Q: What surface of the target does the binder cover?

A: A patch of gamma-glutamylcyclotransferase from Haliea sp., built mostly from loops with some helix and strand. It mixes aromatic, aliphatic and charged side chains.

Q: The target sequence is: MLQLFVYGSLKRGFHNHANYVPSPARIEDARVWGRLYGLKYGFPALEIAPQQVLLNGSGNPESDLQQQRAASPLEFARPEGDWDLVHGELVTLVNPRRDLPAVDRLEAFRPGRRSLYQRSLVPVQTDRGVVAGWVYWMHRVGSGQRLRSGRWE

The starting minibinder, 94 residues long, is: MQAKIDGLLKRMLALNKKMQAVRKKTKGYPKYRKEINNLLTANLMLRKDLHMLEQSDLSPEDAEKVHAGLTKENDALKKEFNAFKARAKKALGF

This is the structural model for those sequences.
């Protein structure tokens, strides 16, 4: 099953959750290392240290699932530099072939094209331990207020 | 343009809150919840498109065309929301 780290409108209690994450196998509190920003557009954006990226997402959800399963995220090490603990939820999708393309469109990830938003596999900390999870992020947010708390509410 | 998109979002959230307050006594609520969620998603996509436009390296002419298109899309979404609001208020009794 495909594991997706969410930190914005896909979280439980937010308006996109029910439409884009129907009947998940699991939802759990989770954390990633990054820089979280609140944008003037009313949604968050996330920067991730490139050295944390295990793999970049593709246009094929089944290939992405197989790569996630093959990944071994051994440690939840803080990357070098000025990074925060970003708080969100790890959502486990039962049918990524059905559900992942719609989430990619919502998050403006455009595999095979120039894309401002990326989806990459990174280490995710959960109460169960460290797992590989997919996250939407940007190389450079450009503007916005950094949320040092690591929480977008 | 951002002020118009934000203004429409505030109206959508206010209506959604009213609809949630009556959800327990309304048999048709799941249909209306889906419709308002679709409107909220369309608004979010306009906000993401605006972010992408402001981050873009498009020519001033191309940027102006995209801006005009987003304005037209928001106006259409506003009309769709107003029609939905009227139906929801009548059907749900508020």
């Amino acid at each position: 099953m495909l594991q997706l780290f969410v930190y914005g409108s896909l979280k439980r209690g937010f308006h996109n959750h029910a439409n884009y994450v129907p009947s998940p196998a699991r939802i759990e509190d989770a954390r990633v290392w990054g820089r979280l920003y609140g944008l003037k557009y009313g949604f968050p954006a996330l920067e991730i240290a490139p050295q944390q990226v295990l793999l970049n997402g593709s246009g094929n959800p089944e290939s992405d699932l197989q790569q996630q399963r093959a990944a071994s995220p051994l440690e939840f090490a803080r990357p070098e530099g000025d990074w925060d603990l970003v708080h969100g939820e790890l959502v486990t999708l039962v049918n990524p072939r059905r559900d992942l393309p719609a989430v990619d469109r919502l998050e403006a990830f455009r595999p095979g094209r120039r894309s401002l938003y990326q989806r990459s596999l990174v280490p995710v900390q959960t109460d169960r331990g460290v797992v590989a999870g997919w996250v939407y992020w940007m190389h450079r947010v450009g503007s916005g207020q950094r949320l040092r708390s690591g929480r977008w509410e | 343009m951002q002020a118009k998109i934000d203004g429409l979002l505030k109206r959508m959230l206010a209506l959604n809150k009213k609809m949630q307050a009556v959800r327990k006594k309304t048999k048709g609520y799941p249909k209306y919840r889906k419709e308002i969620n679709n409107l909220l998603t369309a608004n979010l996509m306009l906000r993401k498109d605006l972010h992408m436009l402001e981050q873009s390296d498009l020519s001033p002419e191309d940027a102006e065309k995209v801006h005009a298109g987003l304005t037209k899309e928001n106006d259409a979404l506003k009309k769709e929301f107003n029609a939905f609001k009227a139906r929801a208020k009548k059907a749900l009794g508020f």

What are the comparisons based on?

A: All structures and outcomes come from a model that predicts and rates the interface, without experimental confirmation. Each round mutates the best design so far, called the working design, and is compared with it.

Q: What does Leu40→Met do in the binder's second helix?

A: Predicted binding is essentially unchanged. The binder cannot be placed reliably with either hydrophobic side chain, so there are no contacts to interpret. Leu40 stays.

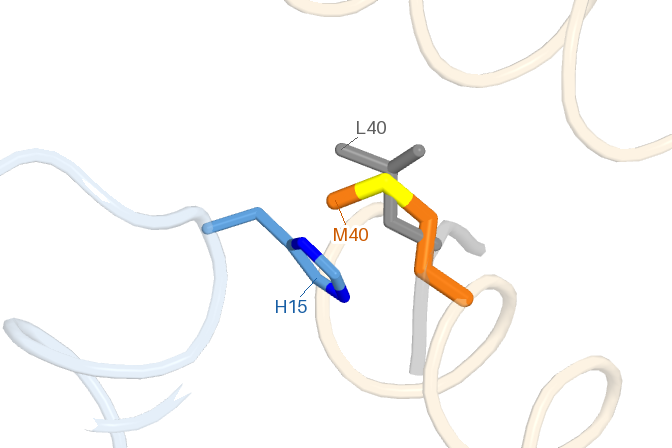
Leu40→Met near target His15, with the old side chain gray, the new one orange and the target residue blue. Each close-up shows one of several predicted models, with close polar atoms joined by dashes; some don't hold up in repeat predictions, and the text doesn't count them.

Q: And Arg47→Thr, on the same helix?

A: It gives a large predicted gain and becomes the working design. The binder now has a well-defined position, although Thr47 only grazes target Tyr41 and Phe43. Removing a long, charged side chain may help this sequence settle, but threonine's own contacts hardly explain the gain.

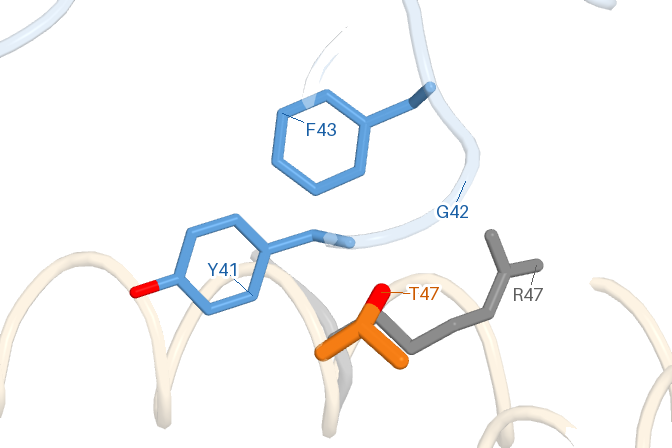
Arg47→Thr beside target Tyr41, Gly42 and Phe43.

Q: How does binder Thr41→His, also in helix 2, fare?

A: Predicted affinity is lower, so Thr41 stays. Threonine hydrogen-bonds to target Asn16 and rests against Tyr20. Histidine keeps the Tyr20 contact but moves its hydrogen bond there too, while binder Arg23 loses its bond to the target's Gly13 backbone. The larger ring may displace this edge of the interface.

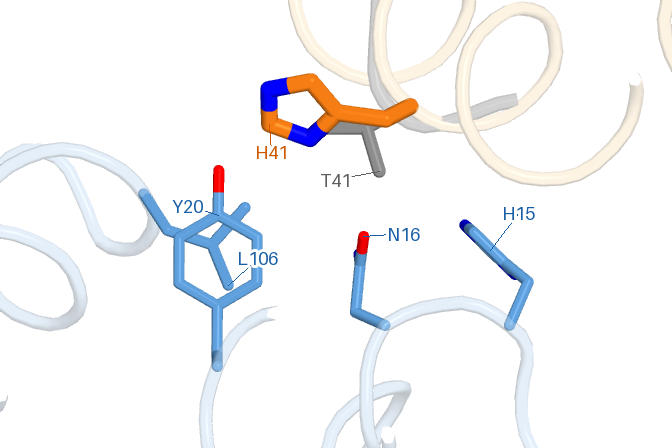
Thr41→His among target His15, Asn16, Tyr20 and Leu106.

Q: What about Gln2→Arg with Gln20→Ser in helix 1?

A: The pair scores far below the working design and is dropped. Binder Gln2 only brushes target Lys40, as Gln20 does His15, yet the variant has no reliable placement. Such light contacts do not explain the loss, and neither mutation can be singled out.

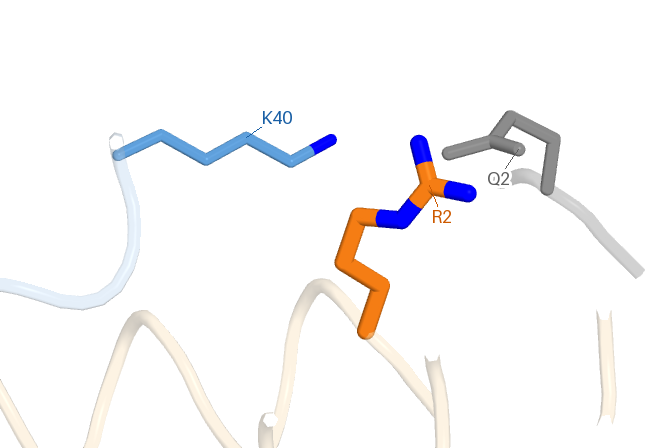
Gln2→Arg near target Lys40, with the variant overlaid on the earlier design's pose.

Q: Back in helix 2, what comes of Leu40→Asn with Lys48→Tyr?

A: A predicted loss, so neither is kept. Binder position 40 touches target His15 either way. Lys48 lies against target Phe43, hydrogen-bonds to the Leu106 backbone and forms a salt bridge with Glu107; tyrosine contacts Phe43 and Leu116 but makes neither polar link. Binder Thr47 gains contact with target Phe43, while binder Thr41 and His51 lose theirs with Tyr20 and Met138, respectively. The missing charge is a plausible cause, though Asn40 may contribute.

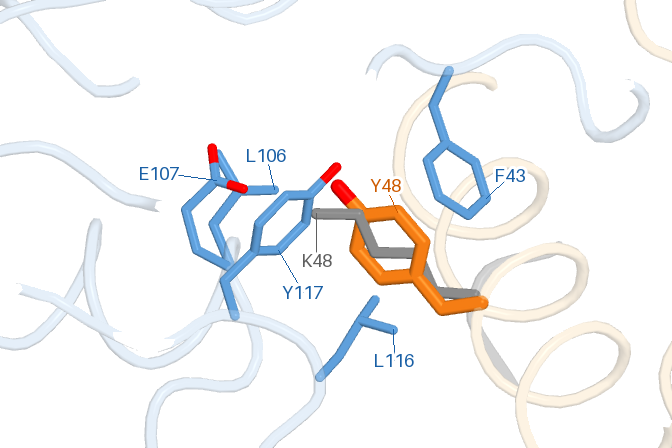
Lys48→Tyr with target Phe43, Leu106, Glu107, Leu116 and Tyr117.

Q: Does Glu54→Asp, farther along that helix, matter?

A: It scores about level, and Glu54 remains. Both acids form a salt bridge with target Lys40 and a hydrogen bond with target Tyr41, and aspartate also leans on that ring. Either length seems able to deliver the carboxylate.

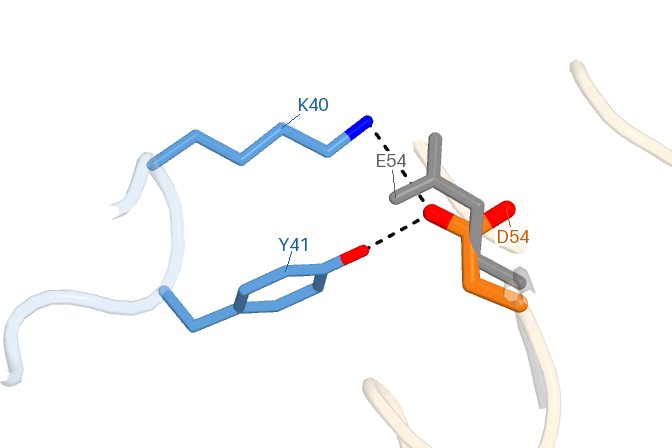
Glu54→Asp beside target Lys40 and Tyr41.

Q: What happens with Lys48→Asp alone?

A: Predicted binding is greatly reduced, so Lys48 stays. Lysine's links to target Phe43, Leu106 and Glu107 give way to an uncertain placement of the whole binder. A short acid cannot donate a hydrogen bond to a backbone carbonyl and would probably repel Glu107.

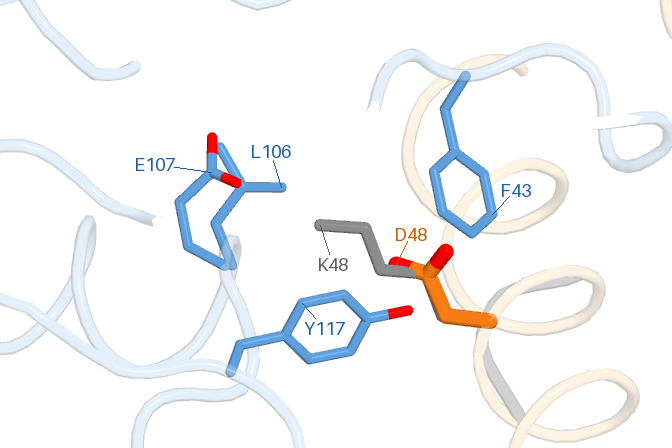
Lys48→Asp overlaid on the earlier design's pose, near target Phe43, Leu106, Glu107 and Tyr117.

Q: And His51→Met, a helical turn away?

A: Predicted affinity is much higher, and Met51 joins the working design. Histidine sits among target Tyr41, Phe43, Leu116 and Met138 and hydrogen-bonds to Tyr117. Methionine gives up that bond, keeps the other contacts and reaches Leu39. Binder Lys48 now touches target Leu116, and binder Met52 meets Arg114, hydrogen-bonding to it through its own backbone. A flexible, nonpolar chain apparently suits this hydrophobic pocket better than a polar ring.

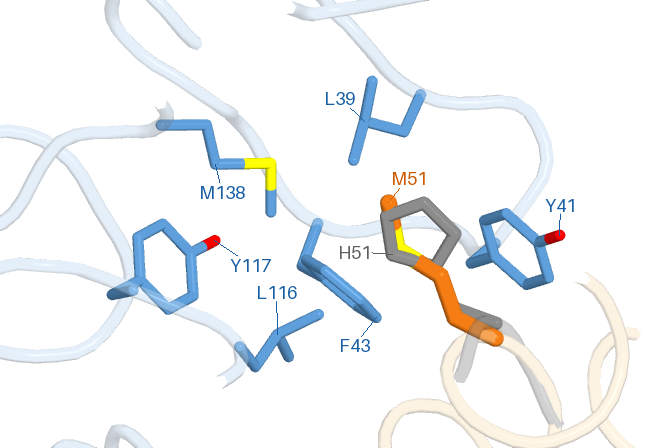
His51→Met among target Leu39, Tyr41, Phe43, Leu116, Tyr117 and Met138.

Q: What does Gly28→Lys do in the binder's loop?

A: It is computed to be neutral and is not kept. Neither residue makes lasting contact with the target, so the added charge has no evident partner.

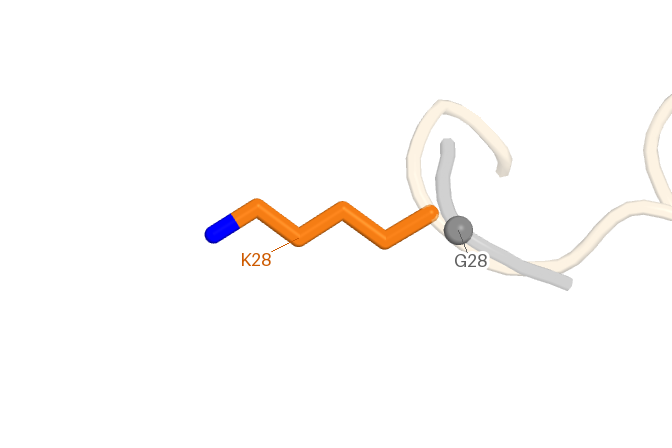
Gly28→Lys, with no target residue close enough to draw.

Q: How about Met51→Phe?

A: That brings a large predicted loss, and Met51 stays. Phenylalanine touches the same pocket residues. Binder Asp6 even gains a salt bridge with target Lys40, and binder Thr47 and Leu50 gain contact with target Tyr41, but the Met52 backbone bond to target Arg114 disappears. The rigid ring may fit poorly and shift the helix, so added contacts need not mean a better interface.

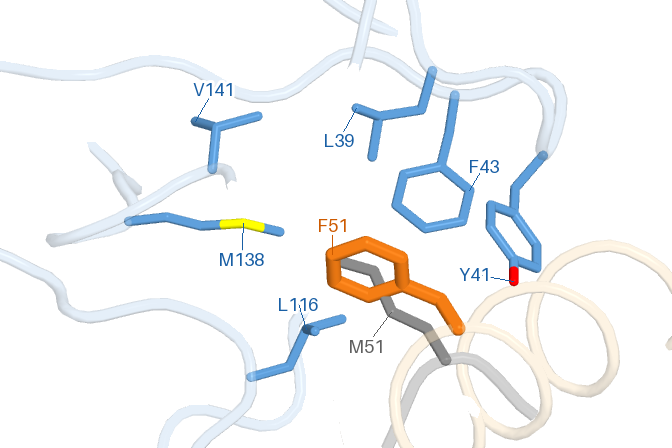
Met51→Phe among target Leu39, Tyr41, Phe43, Leu116, Met138 and Val141.

Q: What follows from Gln55→Glu in helix 2?

A: Predicted affinity is about the same, so Gln55 remains. Glutamine skims target Arg114 and Leu116, while glutamate skims only Arg114 and forms no salt bridge despite its charge.

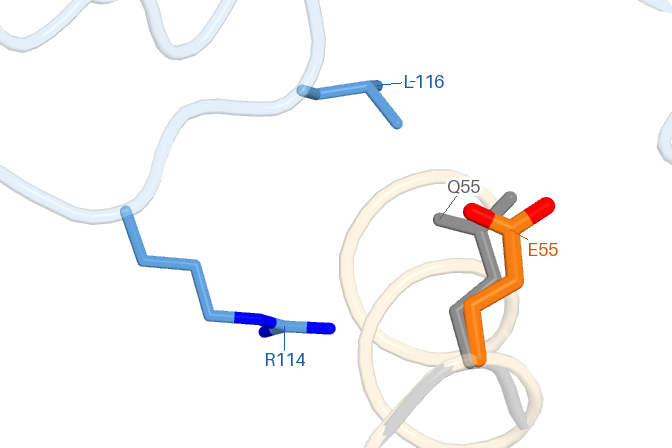
Gln55→Glu near target Arg114 and Leu116.

Q: And Asp6→Asn in helix 1?

A: It scores level with the working design, which keeps Asp6. Both residues sit at the fringe of target Lys40, suggesting the charge matters little. Binder Met45 loses contact with target Leu106 at no evident cost.

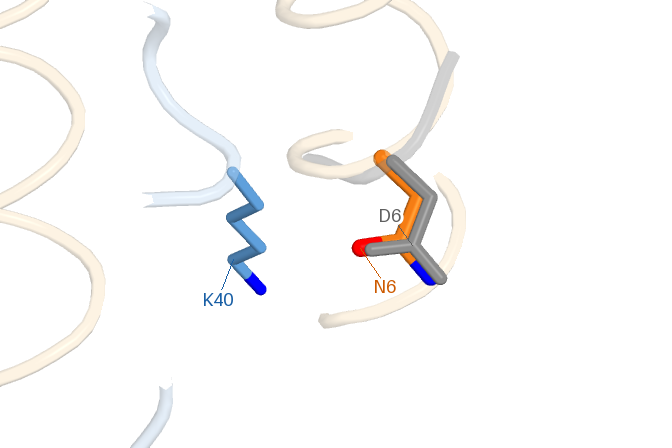
Asp6→Asn near target Lys40.

Q: What about Leu9→Val on that helix?

A: Predicted binding is essentially unchanged, and Leu9 stays. Leucine touches target Lys40 and Tyr41, whereas the shorter valine reaches only the tyrosine. New contacts may compensate: binder Asp6 forms a salt bridge with target Lys40, and binder Thr47 settles against Phe43.

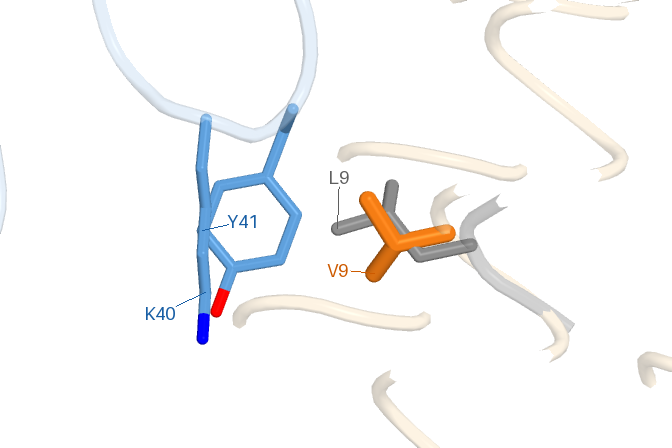
Leu9→Val beside target Lys40 and Tyr41.

Q: How do Thr47→Arg and Met52→Glu fare together in helix 2?

A: The pair is computed to be favorable, and both enter the working design. Where threonine made only glancing contact, Arg47 hydrogen-bonds to the backbone of target Tyr41 and Gly42. Glu52 gives up methionine's contacts with target Arg114 and Ser115, keeps Leu116 and gains a salt bridge with Arg110. Binder Leu13 loses contact with target Tyr41.

The new polar links plausibly outweigh the losses, but the credit cannot be divided. Arg47 is also the starting residue, so its value seems to depend on its neighbors, which now include Met51 and Glu52.

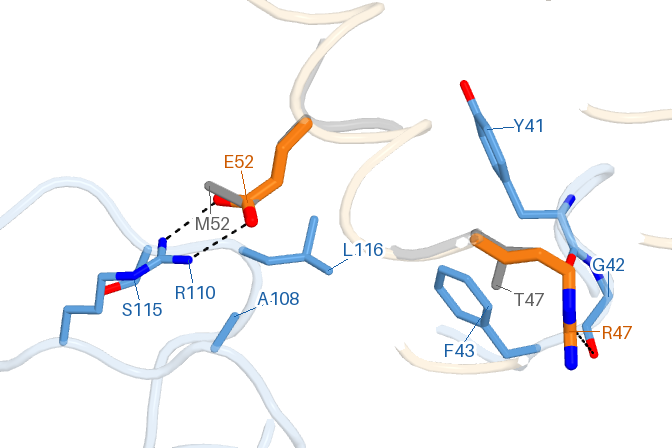
Thr47→Arg and Met52→Glu with target Tyr41, Gly42, Phe43, Arg110 and Leu116.

Q: What about Asn38→Glu with Lys48→Ile, on the same helix?

A: Predicted binding is reduced, and both are discarded. Binder Asn38 hydrogen-bonds to target Asn19; glutamate scarcely reaches it, and binder Lys34 loses its bond there too. Ile48 retains target Phe43 but loses Leu116, the Leu106 backbone bond and the Glu107 salt bridge. Either site could account for the result.

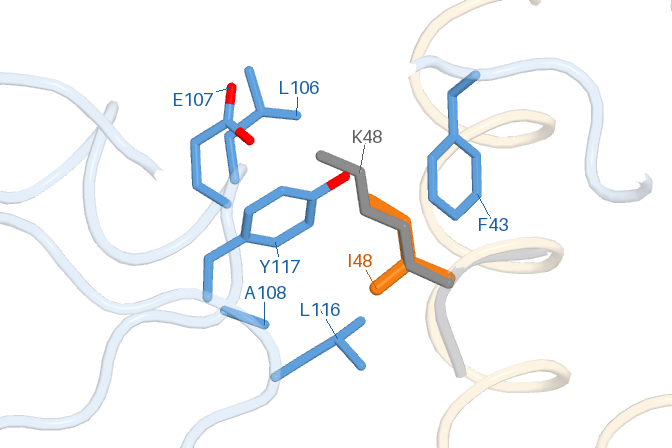
Lys48→Ile with target Phe43, Leu106, Glu107 and Leu116.

Q: What does Gln55→Asp do?

A: There is no clear predicted gain or loss, so Gln55 stays. Faint contacts with target Arg114 and Leu116 become a hydrogen bond from the binder's backbone to Arg114. Like glutamate, this acid forms no salt bridge.

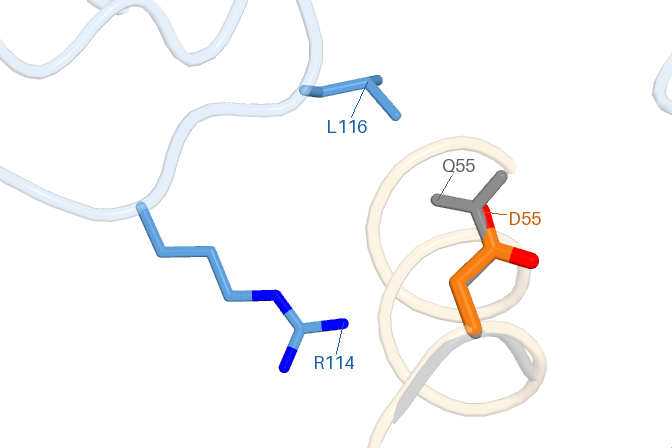
Gln55→Asp near target Arg114 and Leu116.

Q: And Arg47→Val?

A: It scores below the working design, which keeps Arg47. Valine rests against target Tyr41 and Phe43, and binder Leu13 regains contact with that tyrosine, but the hydrogen bonds to the target backbone vanish. In this setting they appear to be worth more than the nonpolar contact.

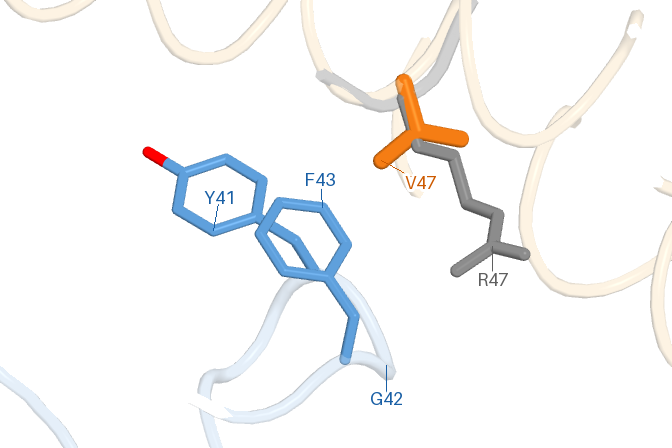
Arg47→Val beside target Tyr41, Gly42 and Phe43.

Q: What happens with Leu44→Trp, in the middle of helix 2?

A: Predicted affinity is about the same, and Leu44 stays. Leucine touches target Phe43, while tryptophan also reaches Ser9, His15 and Trp152. Binder Arg47 gains contact with target Phe43, and Lys48 with Tyr117, but Lys48 loses its bond to the Leu106 backbone. The broader coverage and the lost bond may cancel.

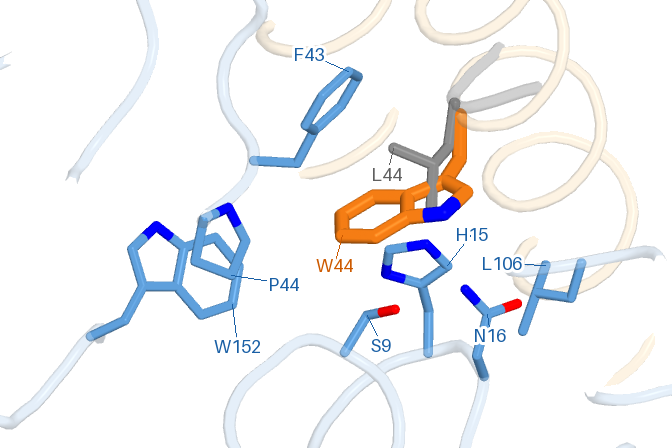
Leu44→Trp among target Ser9, His15, Phe43, Leu106 and Trp152.

Q: Which design is best overall?

A: The one carrying His51→Met and Met52→Glu, with position 47 back at arginine. It scores far above the start, and its interface is predicted with confidence.

Its sequence is: MQAKIDGLLKRMLALNKKMQAVRKKTKGYPKYRKEINNLLTANLMLRKDLMELEQSDLSPEDAEKVHAGLTKENDALKKEFNAFKARAKKALGF

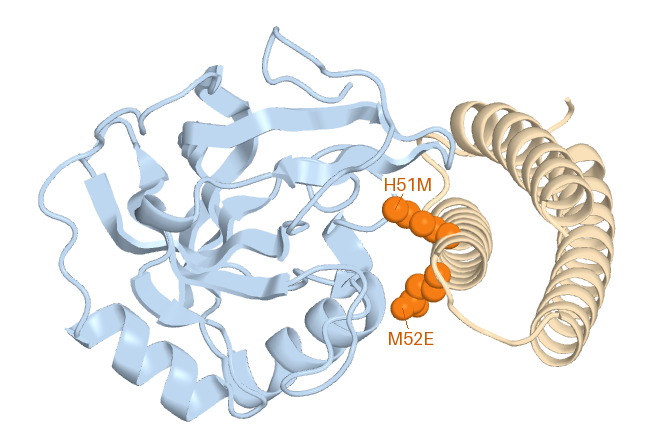
The final complex, with the target pale blue, the binder pale orange and the side chains that differ from the start as orange spheres.

Q: What does this target want from a binder?

A: The predictions favor a helix with a flexible, nonpolar side chain, methionine at binder position 51, in the pocket of target Leu39, Tyr41, Phe43, Leu116 and Met138. Around it they favor matched polar groups: Lys48 for target Glu107 and the Leu106 backbone, either acid at 54 for target Lys40 and Tyr41, and Glu52 facing Arg110 in combination with Arg47 reaching the target's Tyr41 and Gly42 backbone. Farther along, binder Leu44 covers Phe43, a small, polar Thr41 fits target Asn16 and Tyr20, and binder Lys34 and Asn38 bond to Asn19.

They disfavor histidine or phenylalanine at binder position 51, aspartate at 48, histidine at 41 and valine in place of Arg47. Uncharged residues at 48 also look unfavorable, though they appear only in paired mutations. Gln2→Arg with Gln20→Ser is a combination to avoid, while the substitutions at binder positions 6, 9, 28, 44 and 55 make little predicted difference.